Mutating an antibody Fv against an HTH rpiR-type domain

The binder covered a largely helical, polar surface of the target, an HTH rpiR-type domain-containing protein from Chloroflexota. Arginines and a lysine lay there among acidic and aromatic side chains.

Target sequence: MFLGDPSLTLPASSQAHAESRRPKEVSMFKERIAQHYARLGRNQKRIADFLTQEYREAAFMNGSAVSQRLDVDPATVTRLAQRLGYAGYPELLREIQELVKQELKAAYG

Starting Fv: VH: DVQLQESGPGLVKPSQSLSLTCTVTGYLDDGYNHYNWIRQFPGNKLEWMGYIHFLGSTNYNPSLKSRISITRDTSKNQFFLQLNSVTTEDTATYYCAIRYYNTDYWGQGTLVTVSA VL: DIVLTQSPTIMSVSPGEKVTLTCSASSSVGTDDMYWYQQKPGSSPKVWIYSASKLLSGVPARFSGSGSGTSYSLTISSMEAEDAASYFCLQDGYASPTFGGGTKLELK

The two are predicted to dock like this:
């Protein structure tokens, strides 16, 4: 039931064969967060919640900015990204930025 | 100011279910709240029981996972504990708590005695 | 689970003396994941120190926290009557949060 919680479940509604062929619009970082959430520490959960709820703001924030915004150790931001399977926060940030970019493109479509 | 208050029966018989309500009053923004139950045994040992996330997902102490359920009614600003199949070893003071930034808000606690 | 051990269970200290309470962890705990709680009789626990060494607002400056890895401590530089309470460490850095067994600090 943990990953099936409606509040964390990503939509699975699109299996289109249409010409839209771009990469899956489902956020990979949100899915990784959902998979790891129960084992994260308190401060990692705080960062994870911020990134999933405020990803449009987070898209403009390096790791130092995130750590200051949440009053957490900068090393905790890096360690969260690594626990999620990224090399560090910059790689995670790139995924967040890609989601925002895809949303902007869909708004014009 | 945010205040939490536990309510429910103070006496429960073995093999029955323990049910408690936490009522939250005052204002707390919706960001990143975890709604927790913690209990304190005779002898003062504290045990985290579980939480419900503000988005509805739950996380339970593995030692209780088969017996525990935490739910929330956002419209009434309440969250609930159900602990099934209780024994006298479940006698404790039960606290609800909200984890907020670097601190917590706790209720004053309610003693639940499990006795025949 | 990470087991936190606090000893002794009870400590009696004269006014004005330095107090050091210890918390040992069964495996390494990051400093940003270590908390101390104060609990007075009849009251719920309160966060007293977060991130191993940072005092909550309103906590007297005579309190300090330190440590890393598997060894953490709370120090009171000069014992006051109002400091008599139970103190619990908590780790909240991995999986289920766990509390130490507590040390009851008494005024001699």
């Amino acid at each position: 039931m943990f990953l099936g919680d409606p509040s964390l479940t990503l939509p699975a509604s699109s299996q289109a064969h249409a010409e839209s062929r771009r990469p899956k619009e489902v956020s990979m970082f949100k899915e990784r967060i959902a998979q790891h959430y129960a084992r994260l520490g308190r401060n990692q959960k705080r960062i994870a919640d911020f990134l999933t709820q405020e990803y449009r703001e987070a898209a403009f924030m390096n790791g130092s900015a995130v750590s200051q915004r949440l009053d957490v150790d900068p090393a905790t931001v890096t360690r969260l990204a690594q626990r999620l399977g990224y090399a560090g926060y910059p790689e995670l940030l790139r995924e967040i930025q890609e989601l925002v970019k895809q949303e902007l493109k869909a708004a014009y479509g | 100011d945010v205040q939490l208050q536990e309510s429910g029966p103070g006496l429960v018989k073995p093999s029955q279910s323990l049910s408690l309500t936490c009522t939250v009053t005052g204002y707390l923004d919706d960001g990143y709240n975890h709604y927790n139950w913690i209990r304190q045994f005779p002898g003062n040992k504290l045990e985290w029981m579980g939480y419900i996330h503000f988005l509805g997902s739950t996380n339970y102490n593995p030692s209780l996972k088969s017996r525990i359920s935490i739910t929330r009614d956002t419209s009434k600003n309440q969250f609930f504990l159900q602990l099934n199949s209780v024994t006298t070893e479940d006698t404790a003071t039960y606290y609800c708590a909200i984890r907020y930034y670097n601190t917590d808000y706790w209720g004053q606690g309610t003693l639940v005695t499990v006795s025949a | 689970d990470i087991v936190l051990t606090q000893s002794p269970t009870i400590m009696s200290v004269s006014p004005g003396e330095k107090v050091t309470l210890t918390c040992s962890a069964s495996s390494s705990v990051g400093t940003d994941d270590m908390y101390w709680y104060q609990q007075k009789p009849g009251s719920s626990p309160k966060v007293w120190i977060y991130s191993a060494s940072k005092l909550l607002s309103g906590v007297p400056a005579r309190f300090s926290g330190s440590g890393s890895g598997t060894s953490y401590s709370l120090t009171i530089s000069s014992m006051e009557a109002e400091d008599a309470a139970s103190y619990f460490c908590l780790q909240d850095g991995y999986a289920s949060p766990t509390f130490g067994g507590g040390t009851k600090l008494e005024l001699k």

Binder residues are marked VH or VL and numbered sequentially along each chain, and unmarked residues belong to the target. All structures and binding changes were computed, not measured. Each round mutated the baseline, meaning the best design up to that point.

In round 1, the VH Y32W variant was predicted to bind about as tightly as the baseline. This CDR-H1 tyrosine had rested against D49 and Q53. Tryptophan kept Q53 and exchanged D49 for F50 and E54, so either ring apparently suited the patch. The tyrosine stayed.

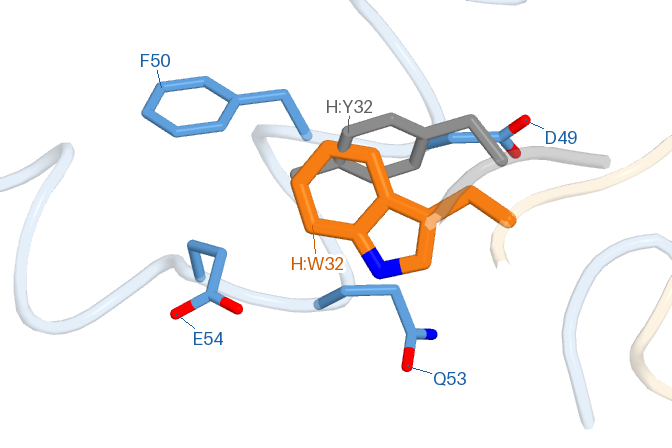
VH Y32W near target D49, F50, Q53 and E54, with the old side chain gray, the new one orange and target residues blue. Each close-up shows one of several predicted models, with close polar atoms joined by dashes; the text goes by what most predictions agree on, which may be fewer bonds.

Round 2 combined VH Y51L, VH T103Y and VL D92R, and predicted affinity trailed the baseline's by far. Previously, VH Y51 had hydrogen-bonded to K45, while the backbones of VH T103 and VL D92 bonded to R42. The variant could not be placed reliably. Losing a hydroxyl and putting positive charge beside R42 were both plausible causes, but neither was isolated.

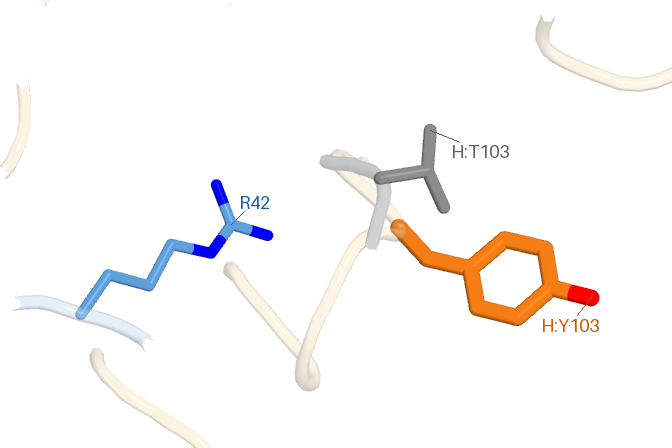
VH T103Y near target R42, with the variant laid onto the earlier design's pose.

Under VH R99W, in round 3, the predicted interaction was essentially unaffected. Tryptophan lay against R42 as the CDR-H3 arginine had, without the like charge. Salt bridges formed from VL D33 to R79 and VL D92 to R42, but CDR-H3 lost hydrogen bonds to R42 and D71. Gains and losses may have cancelled, and the mutation was dropped.

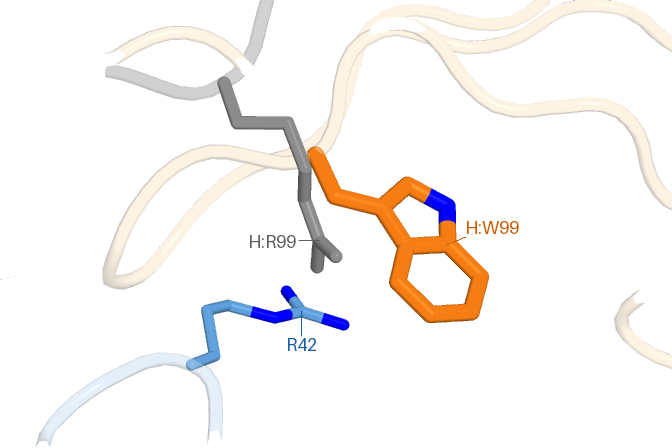
VH R99W beside target R42.

Round 4 introduced VL G30Y, and the prediction was tighter binding. The CDR-L1 glycine had made no lasting contact, whereas tyrosine packed against R79. An aromatic ring suits the flat, charged end of an arginine, which probably explained the gain. This variant became the baseline.

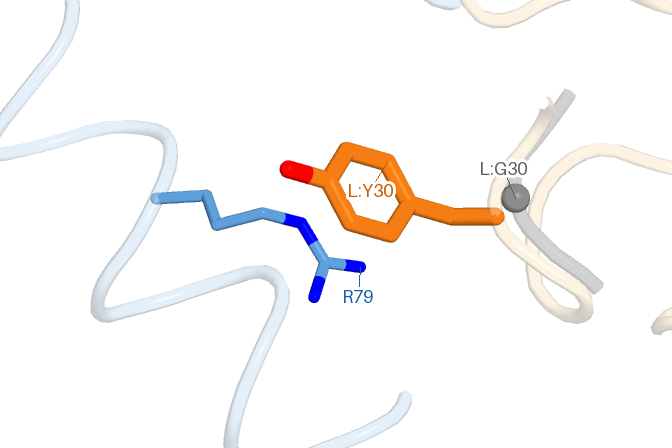
VL G30Y beside target R79.

With VH H34Y, VH Y101N and VL A95E in round 5, the modelled binder engaged the target less well than the baseline did. VH Y34 kept the histidine's contacts, VH N101 added a hydrogen bond to R46, and VL E95 made a backbone bond with R39. However, VH H53 lost its packing on Y37, and VH F54 left D49 and Q53. The new bonds perhaps failed to repay that loss, and the set was discarded.

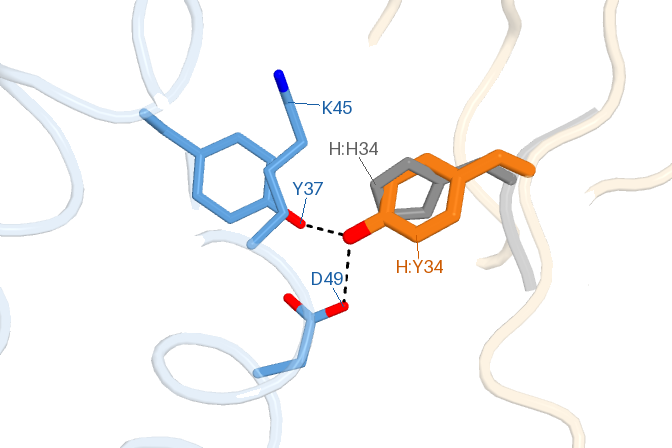
VH H34Y with target Y37, K45 and D49.

In round 6, the variant carrying VH Y32V, VL S51N and VL Y94K was predicted to bind far less tightly. In the baseline, VH Y32 lay against D49 and Q53 and hydrogen-bonded to E54, while the VL residues made little or no contact. No trustworthy pose emerged. Valine may have been too short for a patch that accepted tryptophan, though the other mutations could have been responsible.

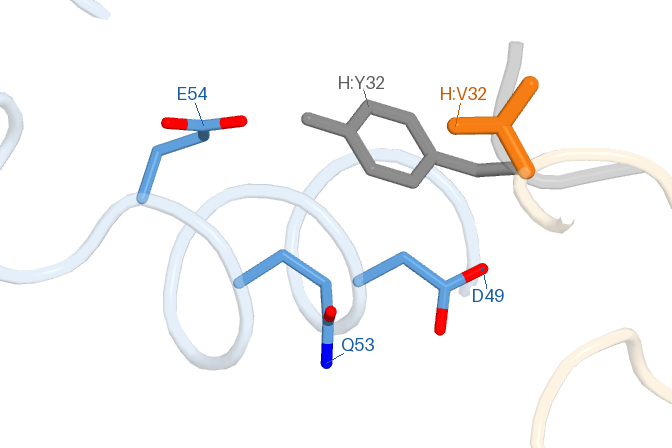
VH Y32V near target D49, Q53 and E54, with the variant laid onto the earlier design's pose.

The predicted affinity conferred by VH Y51H, VH Y100L and VL Y30Q in round 7 fell far below the baseline's. The mutations removed the tyrosines that met K45 and R79, and another that only grazed R42. The binder's position was again uncertain. Both replacements of VH Y51 had now accompanied large losses, although never alone.

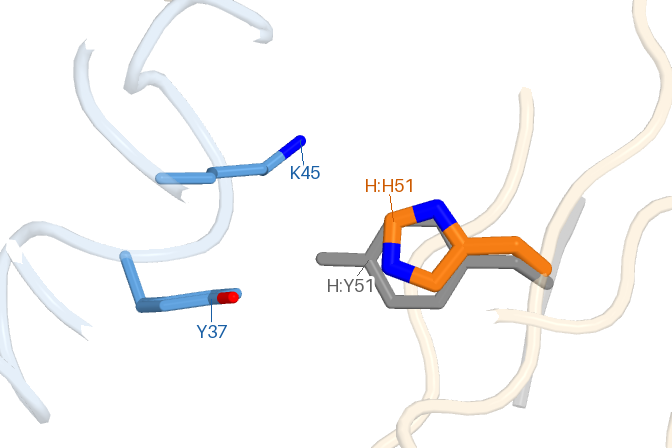
VH Y51H near target Y37 and K45, with the variant laid onto the earlier design's pose.

Under VL G93W, in round 8, the interaction was predicted to be strongly disfavoured. This CDR-L3 glycine had only brushed G41 and R83. The variant gained a backbone hydrogen bond with G41 and a bond from VL D33 to N43, so the contacts did not explain the result. The loop may have needed glycine's small size or flexibility, and glycine was retained.

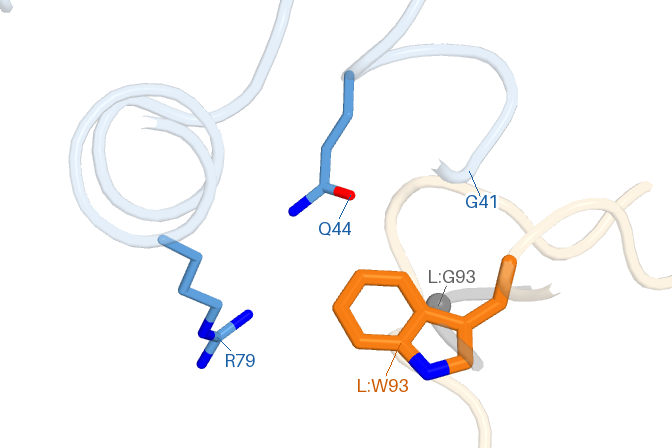
VL G93W near target G41, Q44 and R79.

Round 9 introduced VL D92E, and looser binding was predicted. Glutamate preserved the backbone bond and packing with R42 and added a salt bridge, but VH F54 lost contact with Q53. The longer side chain may have shifted the Fv, a reminder that an extra charge pair need not improve the whole interface. Aspartate stayed.

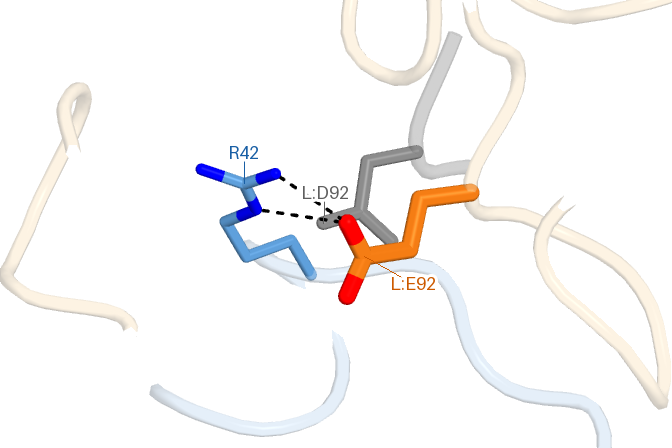
VL D92E beside target R42.

With VH G31R, VH S57P and VL Y94S in round 10, the target was predicted to be engaged better than by the baseline. From positions that had lacked stable contacts, VH R31 formed a salt bridge with E54 and VH P57 packed against M1 and F2. VL S94 remained peripheral. Elsewhere, VL D32 bonded to the D73 backbone, and VL D92 replaced VH D104 as the salt-bridge partner of R42. The mutations could not be credited separately, and all entered the baseline.

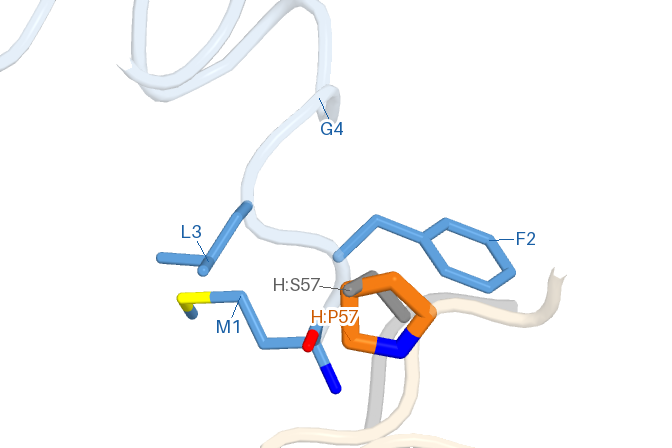
VH S57P near target M1, F2, L3 and G4.

In round 11, the complex with VH H53Y, VH P57I and VL A95Y was predicted to be far weaker. VH H53 had hydrogen-bonded to both Y37 and D49, but tyrosine kept only D49. VH I57 met Y37 instead of M1 and F2, while VL Y95 still touched R39. VH H34 also lost its bond to Y37, and VH N59 its bond to A38. Disruption around Y37 was a likely cause, and nothing was kept.

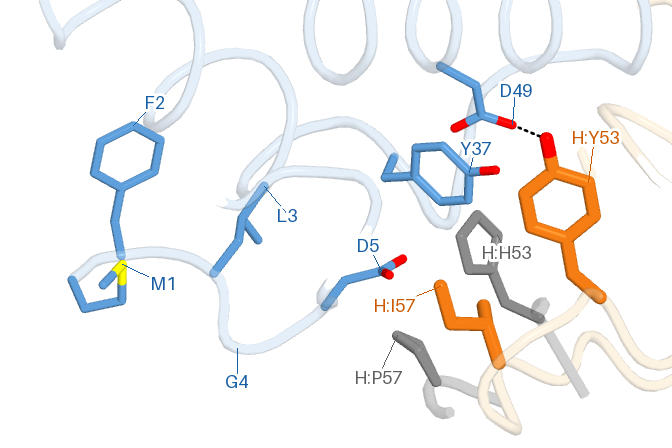
VH H53Y and VH P57I near target M1 to D5, Y37 and D49.

The predicted affinity conferred by VH R31Q in round 12 roughly equalled the baseline's. The salt bridge with E54 disappeared, while VH Y32 gained packing on E54, and VH H34 and VH F54 gained contacts with D49. The bridge therefore seemed dispensable or easily compensated, although arginine remained in the baseline.

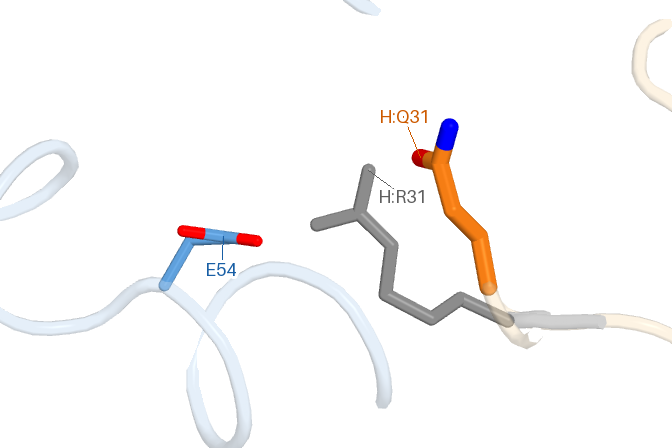
VH R31Q near target E54.

Under VL K54N, in round 13, the modelled interaction was heavily disfavoured. The CDR-L2 lysine had formed a salt bridge with D71, which the shorter, neutral asparagine did not reach. Hydrogen bonds to N43, K45 and R46 also vanished, although VL D32 paired with R79. Unlike the bridge to E54, this one appeared to steady the wider interface, and lysine was kept.

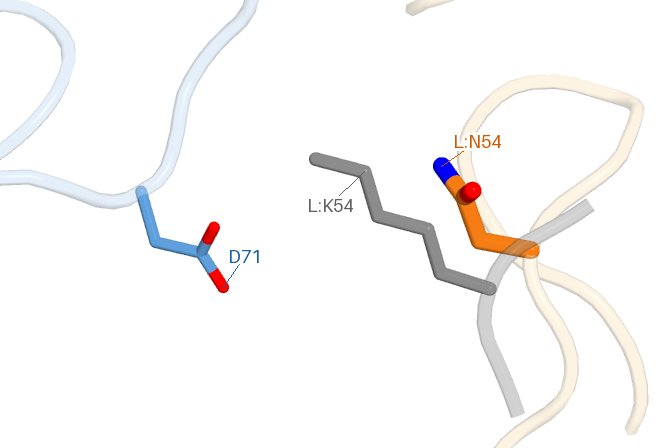
VL K54N near target D71.

Round 14 introduced VH N59Q, VH R99S and VH Y100K, and the prediction was tighter binding. The longer VH Q59 kept the bond to the A38 backbone, packed against A38 and added a hydrogen bond to K45. VH S99 removed the like charge beside R42, which regained its bridge with VH D104 and lost the one with VL D92. VH K100, like the tyrosine, hardly met the target. Charge relief may have helped, but it had brought no net gain in round 3. The whole set was carried forward.

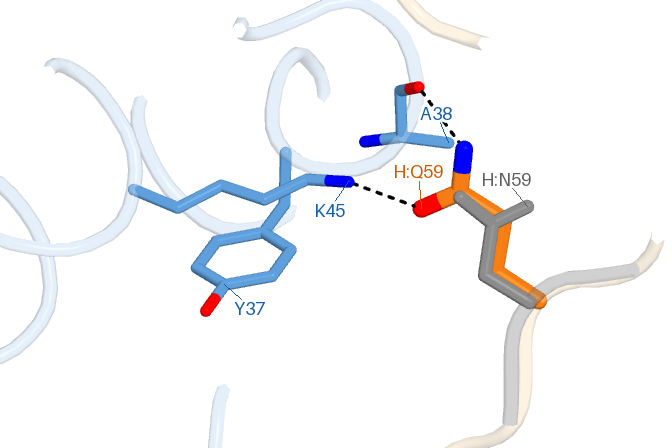
VH N59Q with target Y37, A38 and K45.

With VH R31K, VH S99D and VL Y30D in round 15, predicted engagement was far poorer than the baseline's. VH K31 kept the bridge to E54, and the aspartates paired with R42 and R79. Yet VL K54 and VL Y50 lost contacts with D71, and VL D32 lost its bond to D73. As in round 13, a large decline accompanied loss of the D71 bridge, though no single mutation could be blamed.

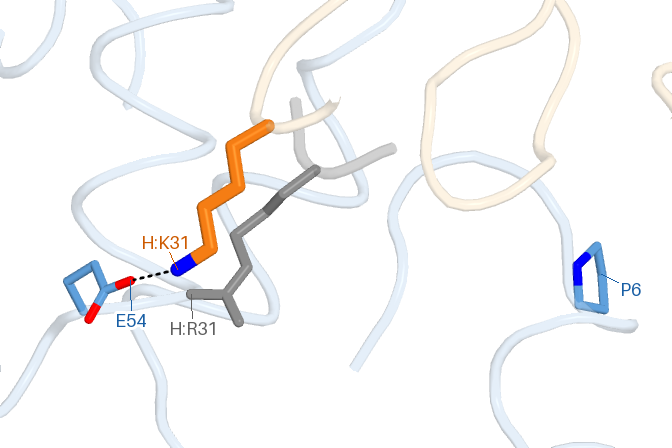
VH R31K near target P6 and E54.

The best design was thus the round 14 variant, predicted to bind far better than the starting Fv and with a confidently modelled interface. It carried VH G31R, S57P, N59Q, R99S and Y100K, together with VL G30Y and Y94S.

Final Fv: VH: DVQLQESGPGLVKPSQSLSLTCTVTGYLDDRYNHYNWIRQFPGNKLEWMGYIHFLGPTQYNPSLKSRISITRDTSKNQFFLQLNSVTTEDTATYYCAISKYNTDYWGQGTLVTVSA VL: DIVLTQSPTIMSVSPGEKVTLTCSASSSVYTDDMYWYQQKPGSSPKVWIYSASKLLSGVPARFSGSGSGTSYSLTISSMEAEDAASYFCLQDGSASPTFGGGTKLELK

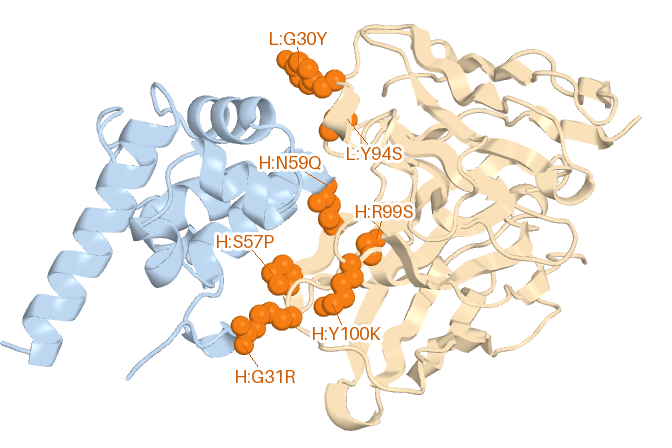
The final complex, with the target pale blue, the binder pale orange and side chains that differ from the start as orange spheres.

Taken together, the predictions favored surrounding R42 with backbone hydrogen bonds from VH Y101, VH T103 and VL D92, plus the carboxylate of VH D104. The clearest side-chain preferences were an aromatic ring at VL 30 against R79, lysine at VL 54 against D71, glycine at VL 93 and aspartate over glutamate at VL 92. With less direct evidence, they favored hydrogen-bonding side chains toward Y37, A38, K45 and D49, supplied by VH H34, Y51, H53 and Q59, and aromatic rings at VH 32 and 54 over Q53. VH 31 and 99 were more tolerant. The changes to avoid were bulk at VL 93, loss of the D71 charge pair, and new salt bridges gained at the expense of existing contacts.